Researcher: The target is the RNA polymerase sigma factor SigV from Clostridium, possibly just one domain of it: MLKLRGKTLEKKFEECVTYNKEKFYRLAYTYVKNSHDAMDILQESILKGYANLSKVKDIKALDKWMSRIIVNTALDFLRRISKETVIDKESIILDKAATTSDENLSYAIDALDPELKTIIILKYFHGYTINEVADILEISVYTVKNRMHKALNLLRVDIKEV

Our starting design is a 64-residue minibinder: SGALDELIRAMGEVKRLATPSLYQAALIYAGMQLDLAETPEEFEQAAQDVANDMKEVIAKLRAQ

Backbone model:
Amino acid sequence: MLKLRGKTLEKKFEECVTYNKEKFYRLAYTYVKNSHDAMDILQESILKGYANLSKVKDIKALDKWMSRIIVNTALDFLRRISKETVIDKESIILDKAATTSDENLSYAIDALDPELKTIIILKYFHGYTINEVADILEISVYTVKNRMHKALNLLRVDIKEV
Amino acid sequence: SGALDELIRAMGEVKRLATPSLYQAALIYAGMQLDLAETPEEFEQAAQDVANDMKEVIAKLRAQ
């Protein structure tokens, strides 16, 4: 009986995620405004959902329960990046870019030319929009996007050579 | 959409199978491909392209 309830709940949860996956992704995207963070928040939220299934009070409201996990995960993320950008935006940006390039990047990202790497660091590690990256670097949005395309092509090769 | 569903599933599997370094690269790759899409059609195609690439990566990881 307990075994059957646990298996039924897991199956219902998987169905909920499958049926609502685009809605949940777009909910996360509303908060973070980029696909990288939205996807990461969604994946983290799915894992949190699995870990906390025993706490579900109403199996018929799994979609609302998951939406709350997504919102809370997104807000925690936003609070974290807000702390990282507090003291002096221009000084912090330069320091973070230099520090990140030296220490904690995947090999594929670290190998990119500095112009490409800087865009990835600002957008995906520090949470700036494409327009904000363009403003910070004093280049056009077109140039930012063009550099993202170049980085995309290089990353594809490296990822597929696992 | 079918493509986004496939991508979400593939990224979950990459997260489970890959090193943190590879998952970070995959997540940035997926994010850039999706963020550069300007239309719903481009987004669907980008999601499908990334999903296909990640399935290839997953197959290689499982073979190891």
């Amino acid at each position: 009986m307990l075994k059957l309830r646990g298996k039924t709940l897991e199956k219902k949860f998987e169905e909920c995620v499958t049926y609502n996956k685009e809605k949940f992704y777009r909910l996360a995207y509303t908060y973070v405004k980029n696909s990288h963070d939205a996807m990461d928040i969604l994946q983290e939220s799915i894992l949190k959902g699995y870990a906390n299934l025993s706490k579900v009070k109403d199996i018929k409201a799994l979609d609302k329960w998951m939406s709350r996990i997504i919102v809370n995960t997104a807000l925690d993320f936003l609070r974290r990046i807000s702390k990282e950008t507090v003291i002096d935006k221009e000084s912090i940006i330069l320091d973070k870019a230099a520090t990140t390039s030296d220490e904690n990047l995947s090999y594929a990202i670290d190998a990119l030319d500095p112009e490409l790497k800087t865009i990835i660091i600002l957008k995906y590690f520090h949470g700036y929009t494409i327009n904000e990256v363009a403003d910070i670097l004093e280049i056009s949005v077109y140039t930012v996007k063009n550099r993202m395309h170049k980085a995309l092509n290089l990353l594809r090769v490296d990822i597929k050579e696992v | 959409s079918g493509a986004l569903d496939e991508l979400i599933r593939a990224m979950g599997e990459v997260k489970r199978l890959a090193t943190p370094s590879l998952y970070q690269a995959a997540l940035i790759y997926a994010g850039m491909q999706l963020d550069l899409a300007e239309t719903p059609e481009e987004f669907e195609q980008a999601a499908q392209d990334v999903a296909n690439d990640m399935k290839e990566v997953i197959a290689k990881l499982r073979a190891q």

Where does it sit?

Modeller: Its second and third helices lie against a mostly helical site, where hydrophobic target residues such as I109, I120, L152 and I159 are accompanied by the positively charged K123, K145, R156 and K160. All structures and binding effects here are computed, not measured.

Researcher: The first round is V57E. The binder's valine, in helix 3, rests against target I159, K160 and V162. Is that a gain, a loss or neutral for binding?

Modeller: A large predicted loss. The variant has no reliable placement on the target. Probably the nonpolar I159 and V162 tolerate a charge poorly, even with K160 nearby.

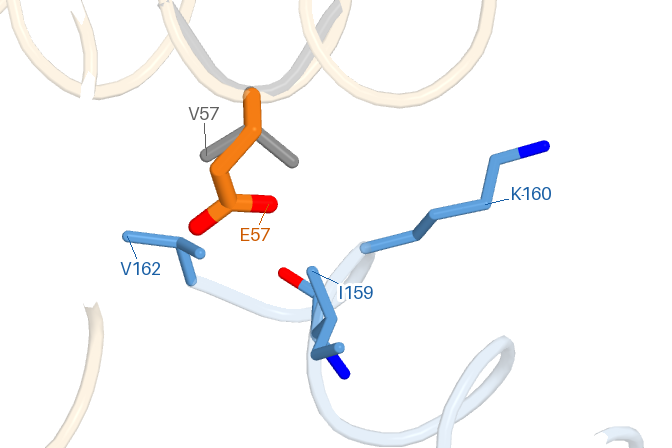
V57E overlaid on the parent's pose, with the old side chain gray, the new one orange and target I159, K160 and V162 blue. Only one of the repeated predictions is pictured each time, with dashes for its possible hydrogen bonds; some don't hold up in repeat predictions, and the text doesn't count them.

Researcher: Is V57A, at that same contact, a downgrade from the parent sequence?

Modeller: Yes, a predicted downgrade. Alanine only grazes target I159 and V162, and binder D53 stops packing against target K160. Being nonpolar seems insufficient without some bulk, so valine stays.

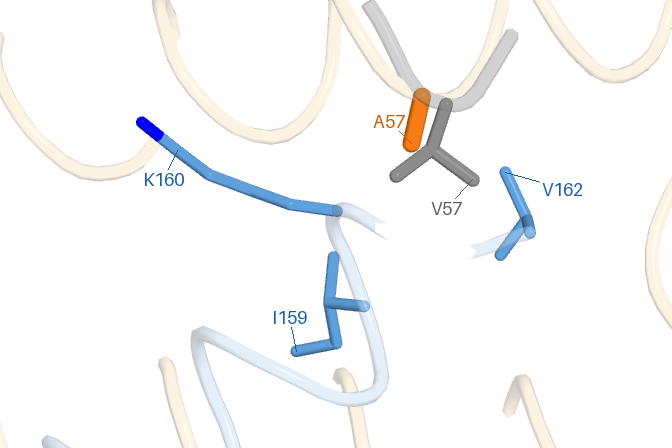
V57A with target I159, K160 and V162.

Researcher: Binder L22, in helix 2, also touches target I159 and V162. Does L22I cost us anything?

Modeller: No, predicted binding holds about level. Isoleucine keeps V162 but lets go of I159, suggesting that contact is dispensable here. Without a gain, the mutation isn't kept.

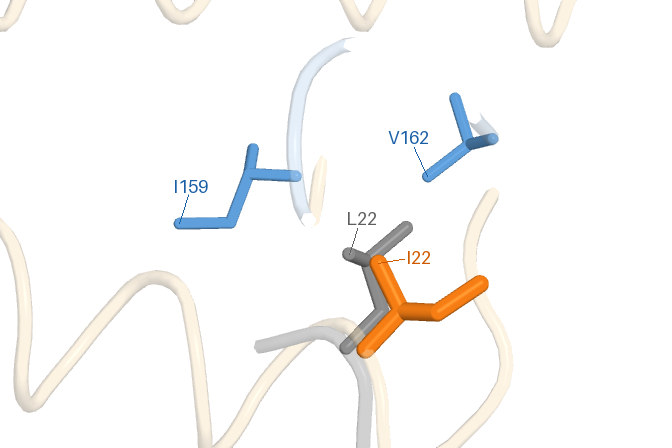
L22I with target I159 and V162.

Researcher: Binder I28, in helix 2, nestles among target I109, I120 and F125. Would I28M hurt how the binder sticks?

Modeller: Yes, it's predicted to hurt badly. Methionine touches target I109 and Y124 but leaves I120 and F125. Binder S21 and Q24 also lose target S106, and binder M32 loses target L155. The longer, flexible chain may fit poorly enough to unsettle its neighbours.

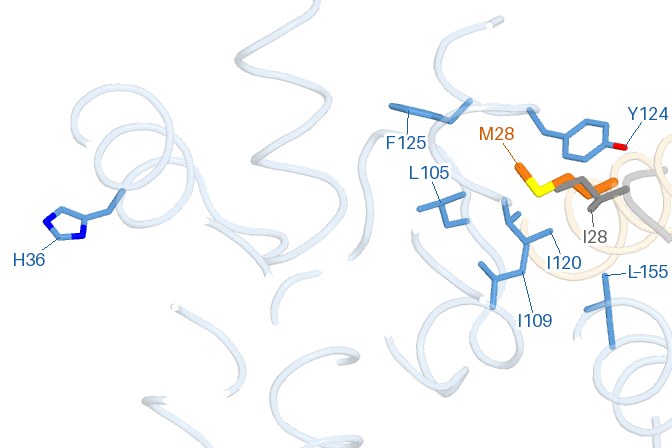
I28M with target residues including I109, I120, Y124 and F125.

Researcher: Binder L4, in helix 1, has no consistent contact with the target. What does L4F do to complex formation?

Modeller: Complex formation is predicted to be strongly favoured, and L4F enters the parent sequence. Phenylalanine makes no lasting target contact either, so the contacts don't explain this. The larger ring might improve packing within the binder.

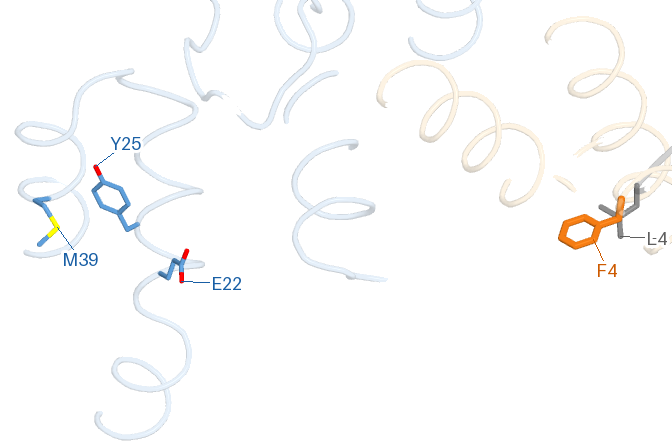
L4F with target E22, Y25 and M39.

Researcher: Binder L36, late in helix 2, lies against target K145, M148 and H149. How would you label L36S: gain, loss or neutral?

Modeller: Loss, and predicted to be a large one. No dependable bound arrangement emerges. Small, polar serine probably cannot cover the methionine and the lysine's hydrocarbon stem as leucine does.

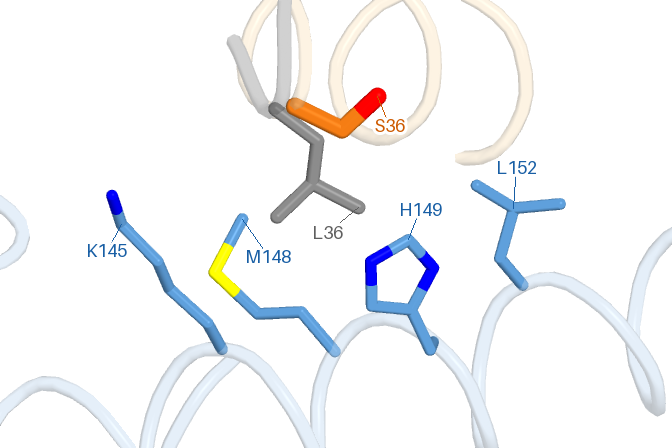
L36S overlaid on the parent's pose, with target K145, M148, H149 and L152.

Researcher: E38, in a binder loop, forms a salt bridge with target K145. Should E38A count as a downgrade?

Modeller: Yes, the prediction is worse. Alanine has no persistent target contact, and the backbone of binder G31 loses its hydrogen bond to target Y124. Removing the charge pair is the likely cause.

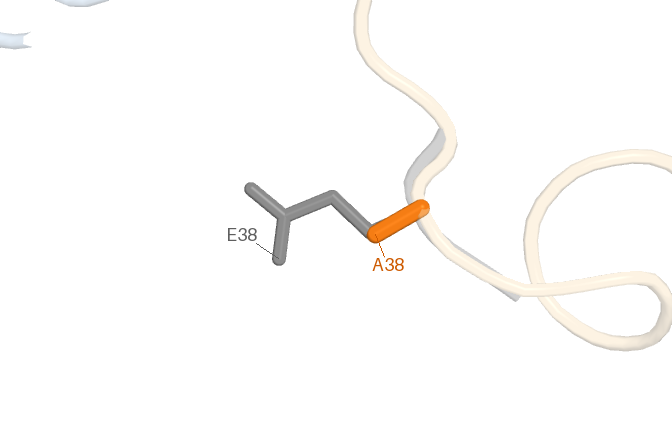
E38A with the parent overlaid on the new pose and no target residue close enough to draw.

Researcher: Binder D35, in helix 2, packs and forms a salt bridge with target K123, and hydrogen-bonds to target Y124. Is there a binding cost to D35F?

Modeller: Yes, a heavy one is expected, and the binder can't be placed with confidence. Phenylalanine can supply neither the charge nor the side-chain hydrogen bond, and its ring may crowd the site.

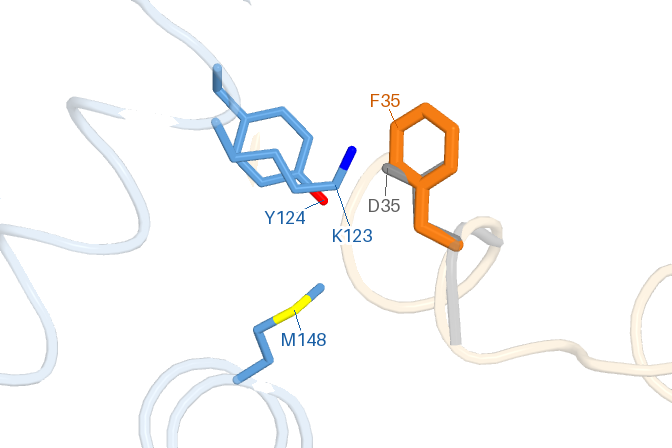
D35F overlaid on the parent's pose, with target K123, Y124 and M148.

Researcher: Binder Q33, in helix 2, leans on target L152. Would Q33V hurt?

Modeller: No, no real effect is predicted, and glutamine stays. Valine still meets L152, while binder Y29 gains target L155 and binder Q24 loses target L105. Glutamine's amide appears unnecessary for this contact.

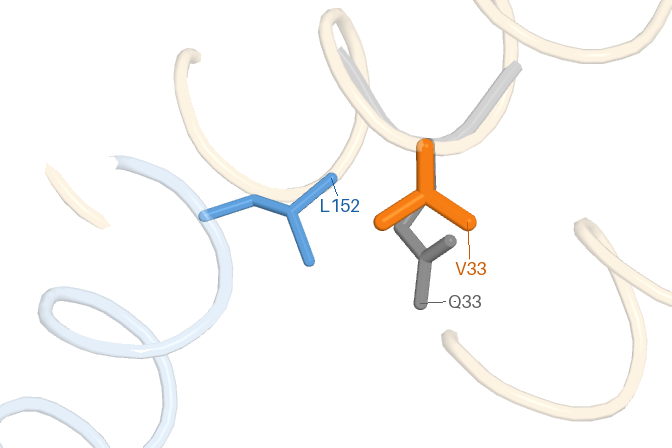
Q33V with target L152, the parent overlaid on the new pose.

Researcher: Back to binder E38 and its salt bridge to target K145. What do you predict for complex formation with E38Q?

Modeller: It's predicted to be strongly disfavoured. Glutamine only brushes K145. Binder D53 gains packing against target R156, and binder Q24 loses target L105. Since glutamine keeps glutamate's size, both mutations here point to the charge as what matters. The contacts don't explain why it fares worse than alanine.

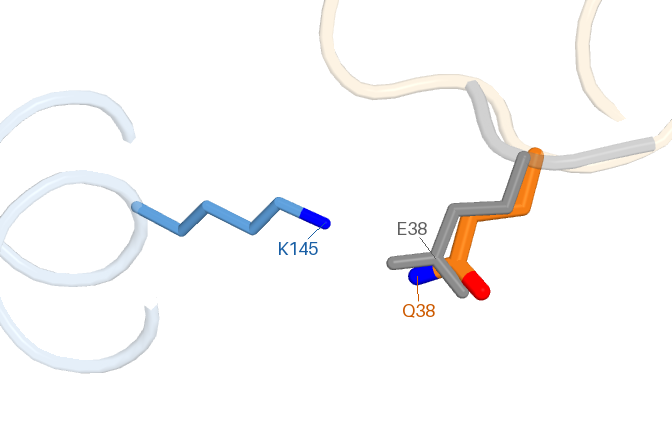
E38Q with target K145.

Researcher: In the current parent sequence, I28 touches target I109, I120, Y124 and F125. Is I28L a gain, a loss or neutral?

Modeller: A large loss in predicted binding. Leucine keeps I120 and Y124 and reaches target L155, but gives up I109 and F125. Binder S21 loses target S106, and binder Q24 loses hydrogen bonds to the target backbone at N104 and S106. Like methionine, leucine lacks isoleucine's branch at the beta carbon, next to the backbone, which may help seat this stretch of helix.

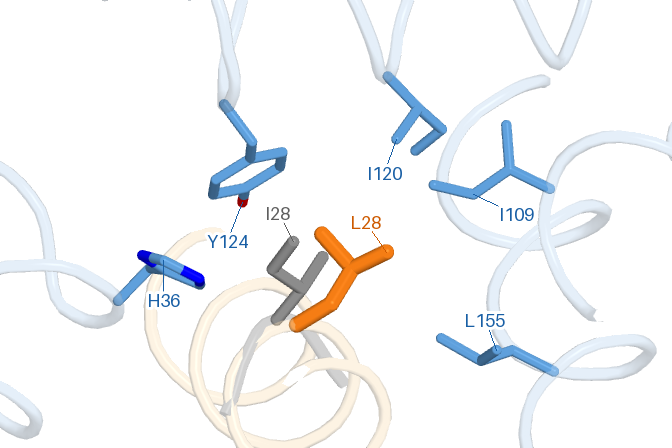
I28L with target residues including I109, I120, Y124 and L155, the parent overlaid on the new pose.

Researcher: Binder G31, in helix 2, hydrogen-bonds through its backbone to target Y124. Would G31L be a step down?

Modeller: No, a predicted step up, so it joins L4F in the parent sequence. Leucine and binder D35 now pack against Y124, while binder D53 and V57 gain packing with target R156 and K160, respectively. Binder I28 loses target F125, and binder M32 loses target L155 and its backbone bond to Y124. Covering the tyrosine ring plausibly outweighs those losses, and leucine also suits a helix better than glycine.

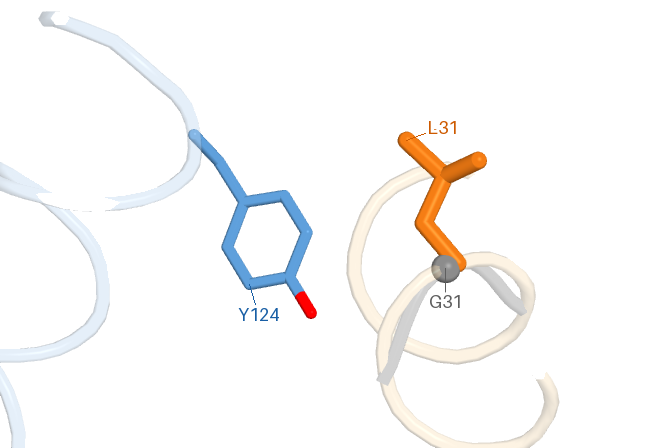
G31L with target Y124.

Researcher: Next door, binder M32 reaches target I120, Y124, M148, A151 and L152. Does M32G cost us any binding?

Modeller: No, it gains predicted binding and is carried forward. Glycine only skims Y124, M148 and L152. Binder I28 regains target F125, while binder D35 stops packing against Y124. The contacts don't readily explain the gain, though removing bulk beside the new L31 may let the helix settle better.

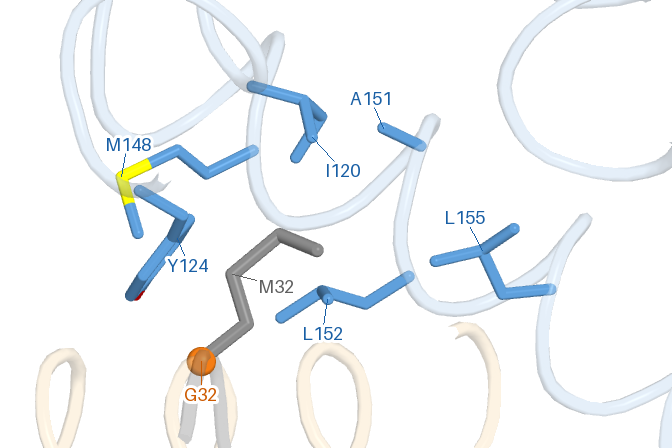
M32G with target I120, Y124, M148, A151, L152 and L155.

Researcher: Binder A26, in helix 2, hardly reaches target I159. Would A26Y weaken the binder's hold?

Modeller: Yes, it's predicted to. Tyrosine presses against target I159 and V162, but binder L22 loses both. Binder Q24 gains a hydrogen bond to the target backbone at N104, while binder S21 loses its own at Y107. The ring seems to displace a neighbour from surface already covered.

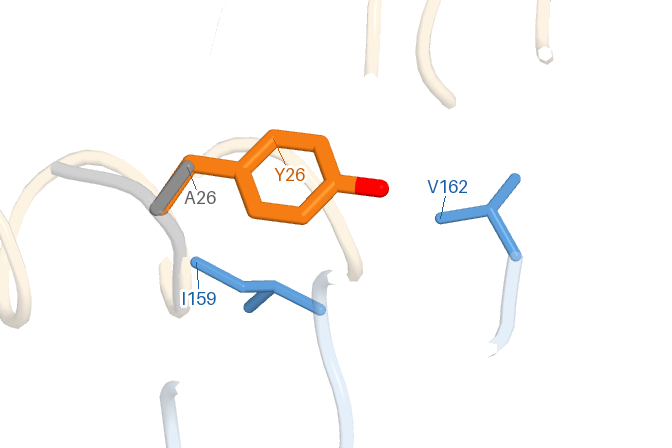
A26Y with target I159 and V162.

Researcher: Binder E56, in helix 3, pairs its charge with target K160. How does E56D affect complex formation?

Modeller: It's predicted to leave it essentially unaffected, so E56 stays. Aspartate keeps the salt bridge, presumably because the flexible lysine accommodates a shorter partner.

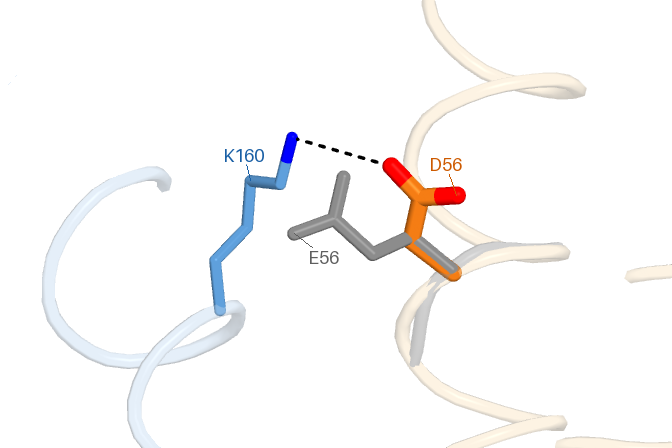
E56D with target K160.

Researcher: Binder A25, in helix 2, sits against target I159. Gain, loss or neutral for A25H?

Modeller: A large modelled loss. Histidine hydrogen-bonds to target S106 and D158 and touches S106, A108, I109, L155 and I159. However, binder S21 loses its contacts with target S106 and Y107, and binder Q24 loses its bond to the S106 backbone. Despite its own contacts, the bigger residue probably wedges this end of the helix away.

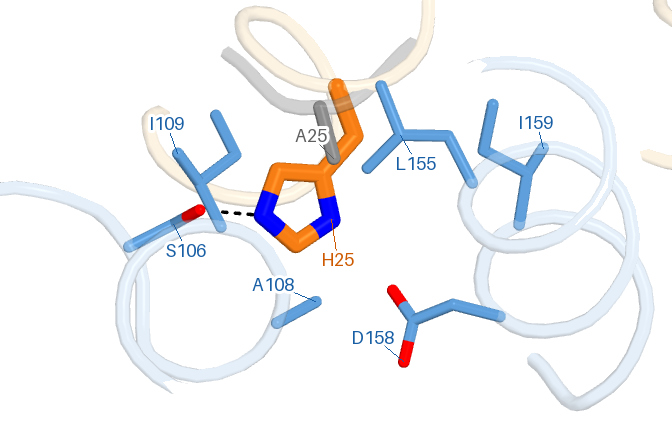
A25H with target S106, A108, I109, L155, D158 and I159.

Researcher: Binder Q24, in helix 2, makes that backbone bond and lies against target S106, I109 and F125. Is Q24L a downgrade?

Modeller: No, essentially a lateral move in the prediction, and it isn't adopted. Leucine keeps the packing without the hydrogen bond. Its greater hydrophobicity may compensate beside I109 and F125.

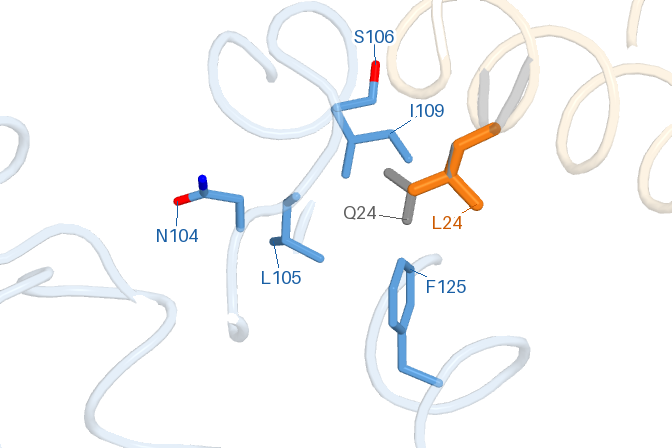
Q24L with target N104, L105, S106, I109 and F125.

Researcher: Binder I28 again contacts target I109, I120, Y124 and F125. Do we give up anything with I28V?

Modeller: No, binding is expected to hold, and the parent sequence stands. Valine retains those partners and adds target L155. It shares isoleucine's beta branch, which supports the idea that shape matters here, although methionine and leucine appear in earlier backgrounds.

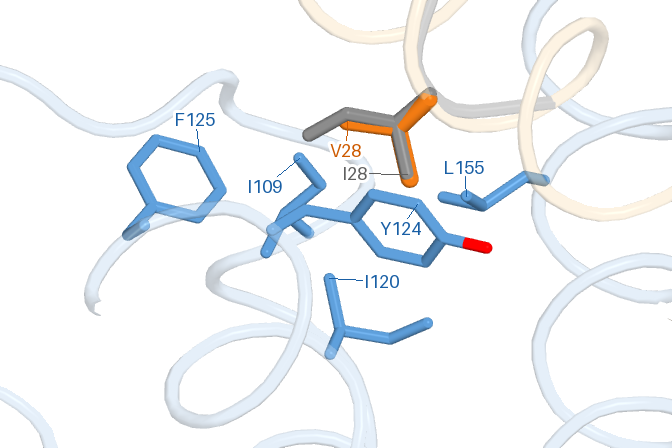
I28V with target I109, I120, Y124, F125 and L155.

Researcher: Which design is best overall?

Modeller: L4F+G31L+M32G, which has a confidently modelled interface and is predicted to bind far better than the start: SGAFDELIRAMGEVKRLATPSLYQAALIYALGQLDLAETPEEFEQAAQDVANDMKEVIAKLRAQ

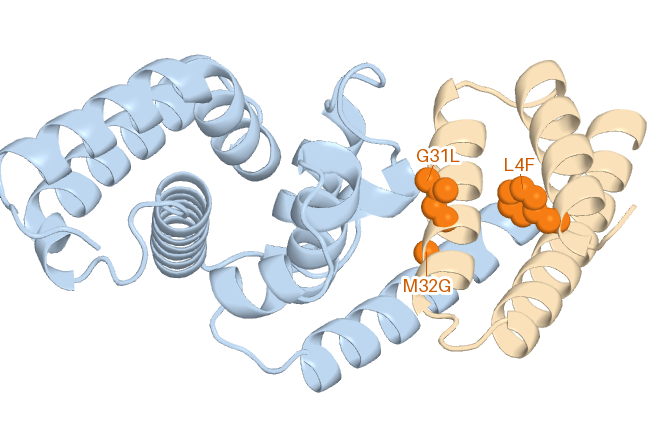
The whole final complex, with the target pale blue, the binder pale orange and L4F+G31L+M32G as orange spheres.

Researcher: What does this target want from a binder?

Modeller: The predictions favour well-fitted hydrophobic side chains supported by acidic ones. On the binder, that means beta-branched isoleucine or valine at 28, leucine at 36 against target M148, and valine at 57 against target I159. They favour D35 and E38 facing target K123 and K145, while either acid serves at 56. Binder Y29 and D53 also engage target R156, but no mutation tests them.

They also favour leucine at binder position 31 over target Y124, glycine at 32 at least alongside that leucine, and phenylalanine at 4, for reasons the interface doesn't reveal. Positions 22, 24 and 33 tolerate the nonpolar replacements tried. They disfavour removing the charge at 35 or 38, shrinking 36 or 57, putting an acid at 57, using leucine or methionine at 28, and replacing the small alanines at 25 and 26 with rings that gain contacts at their neighbours' expense.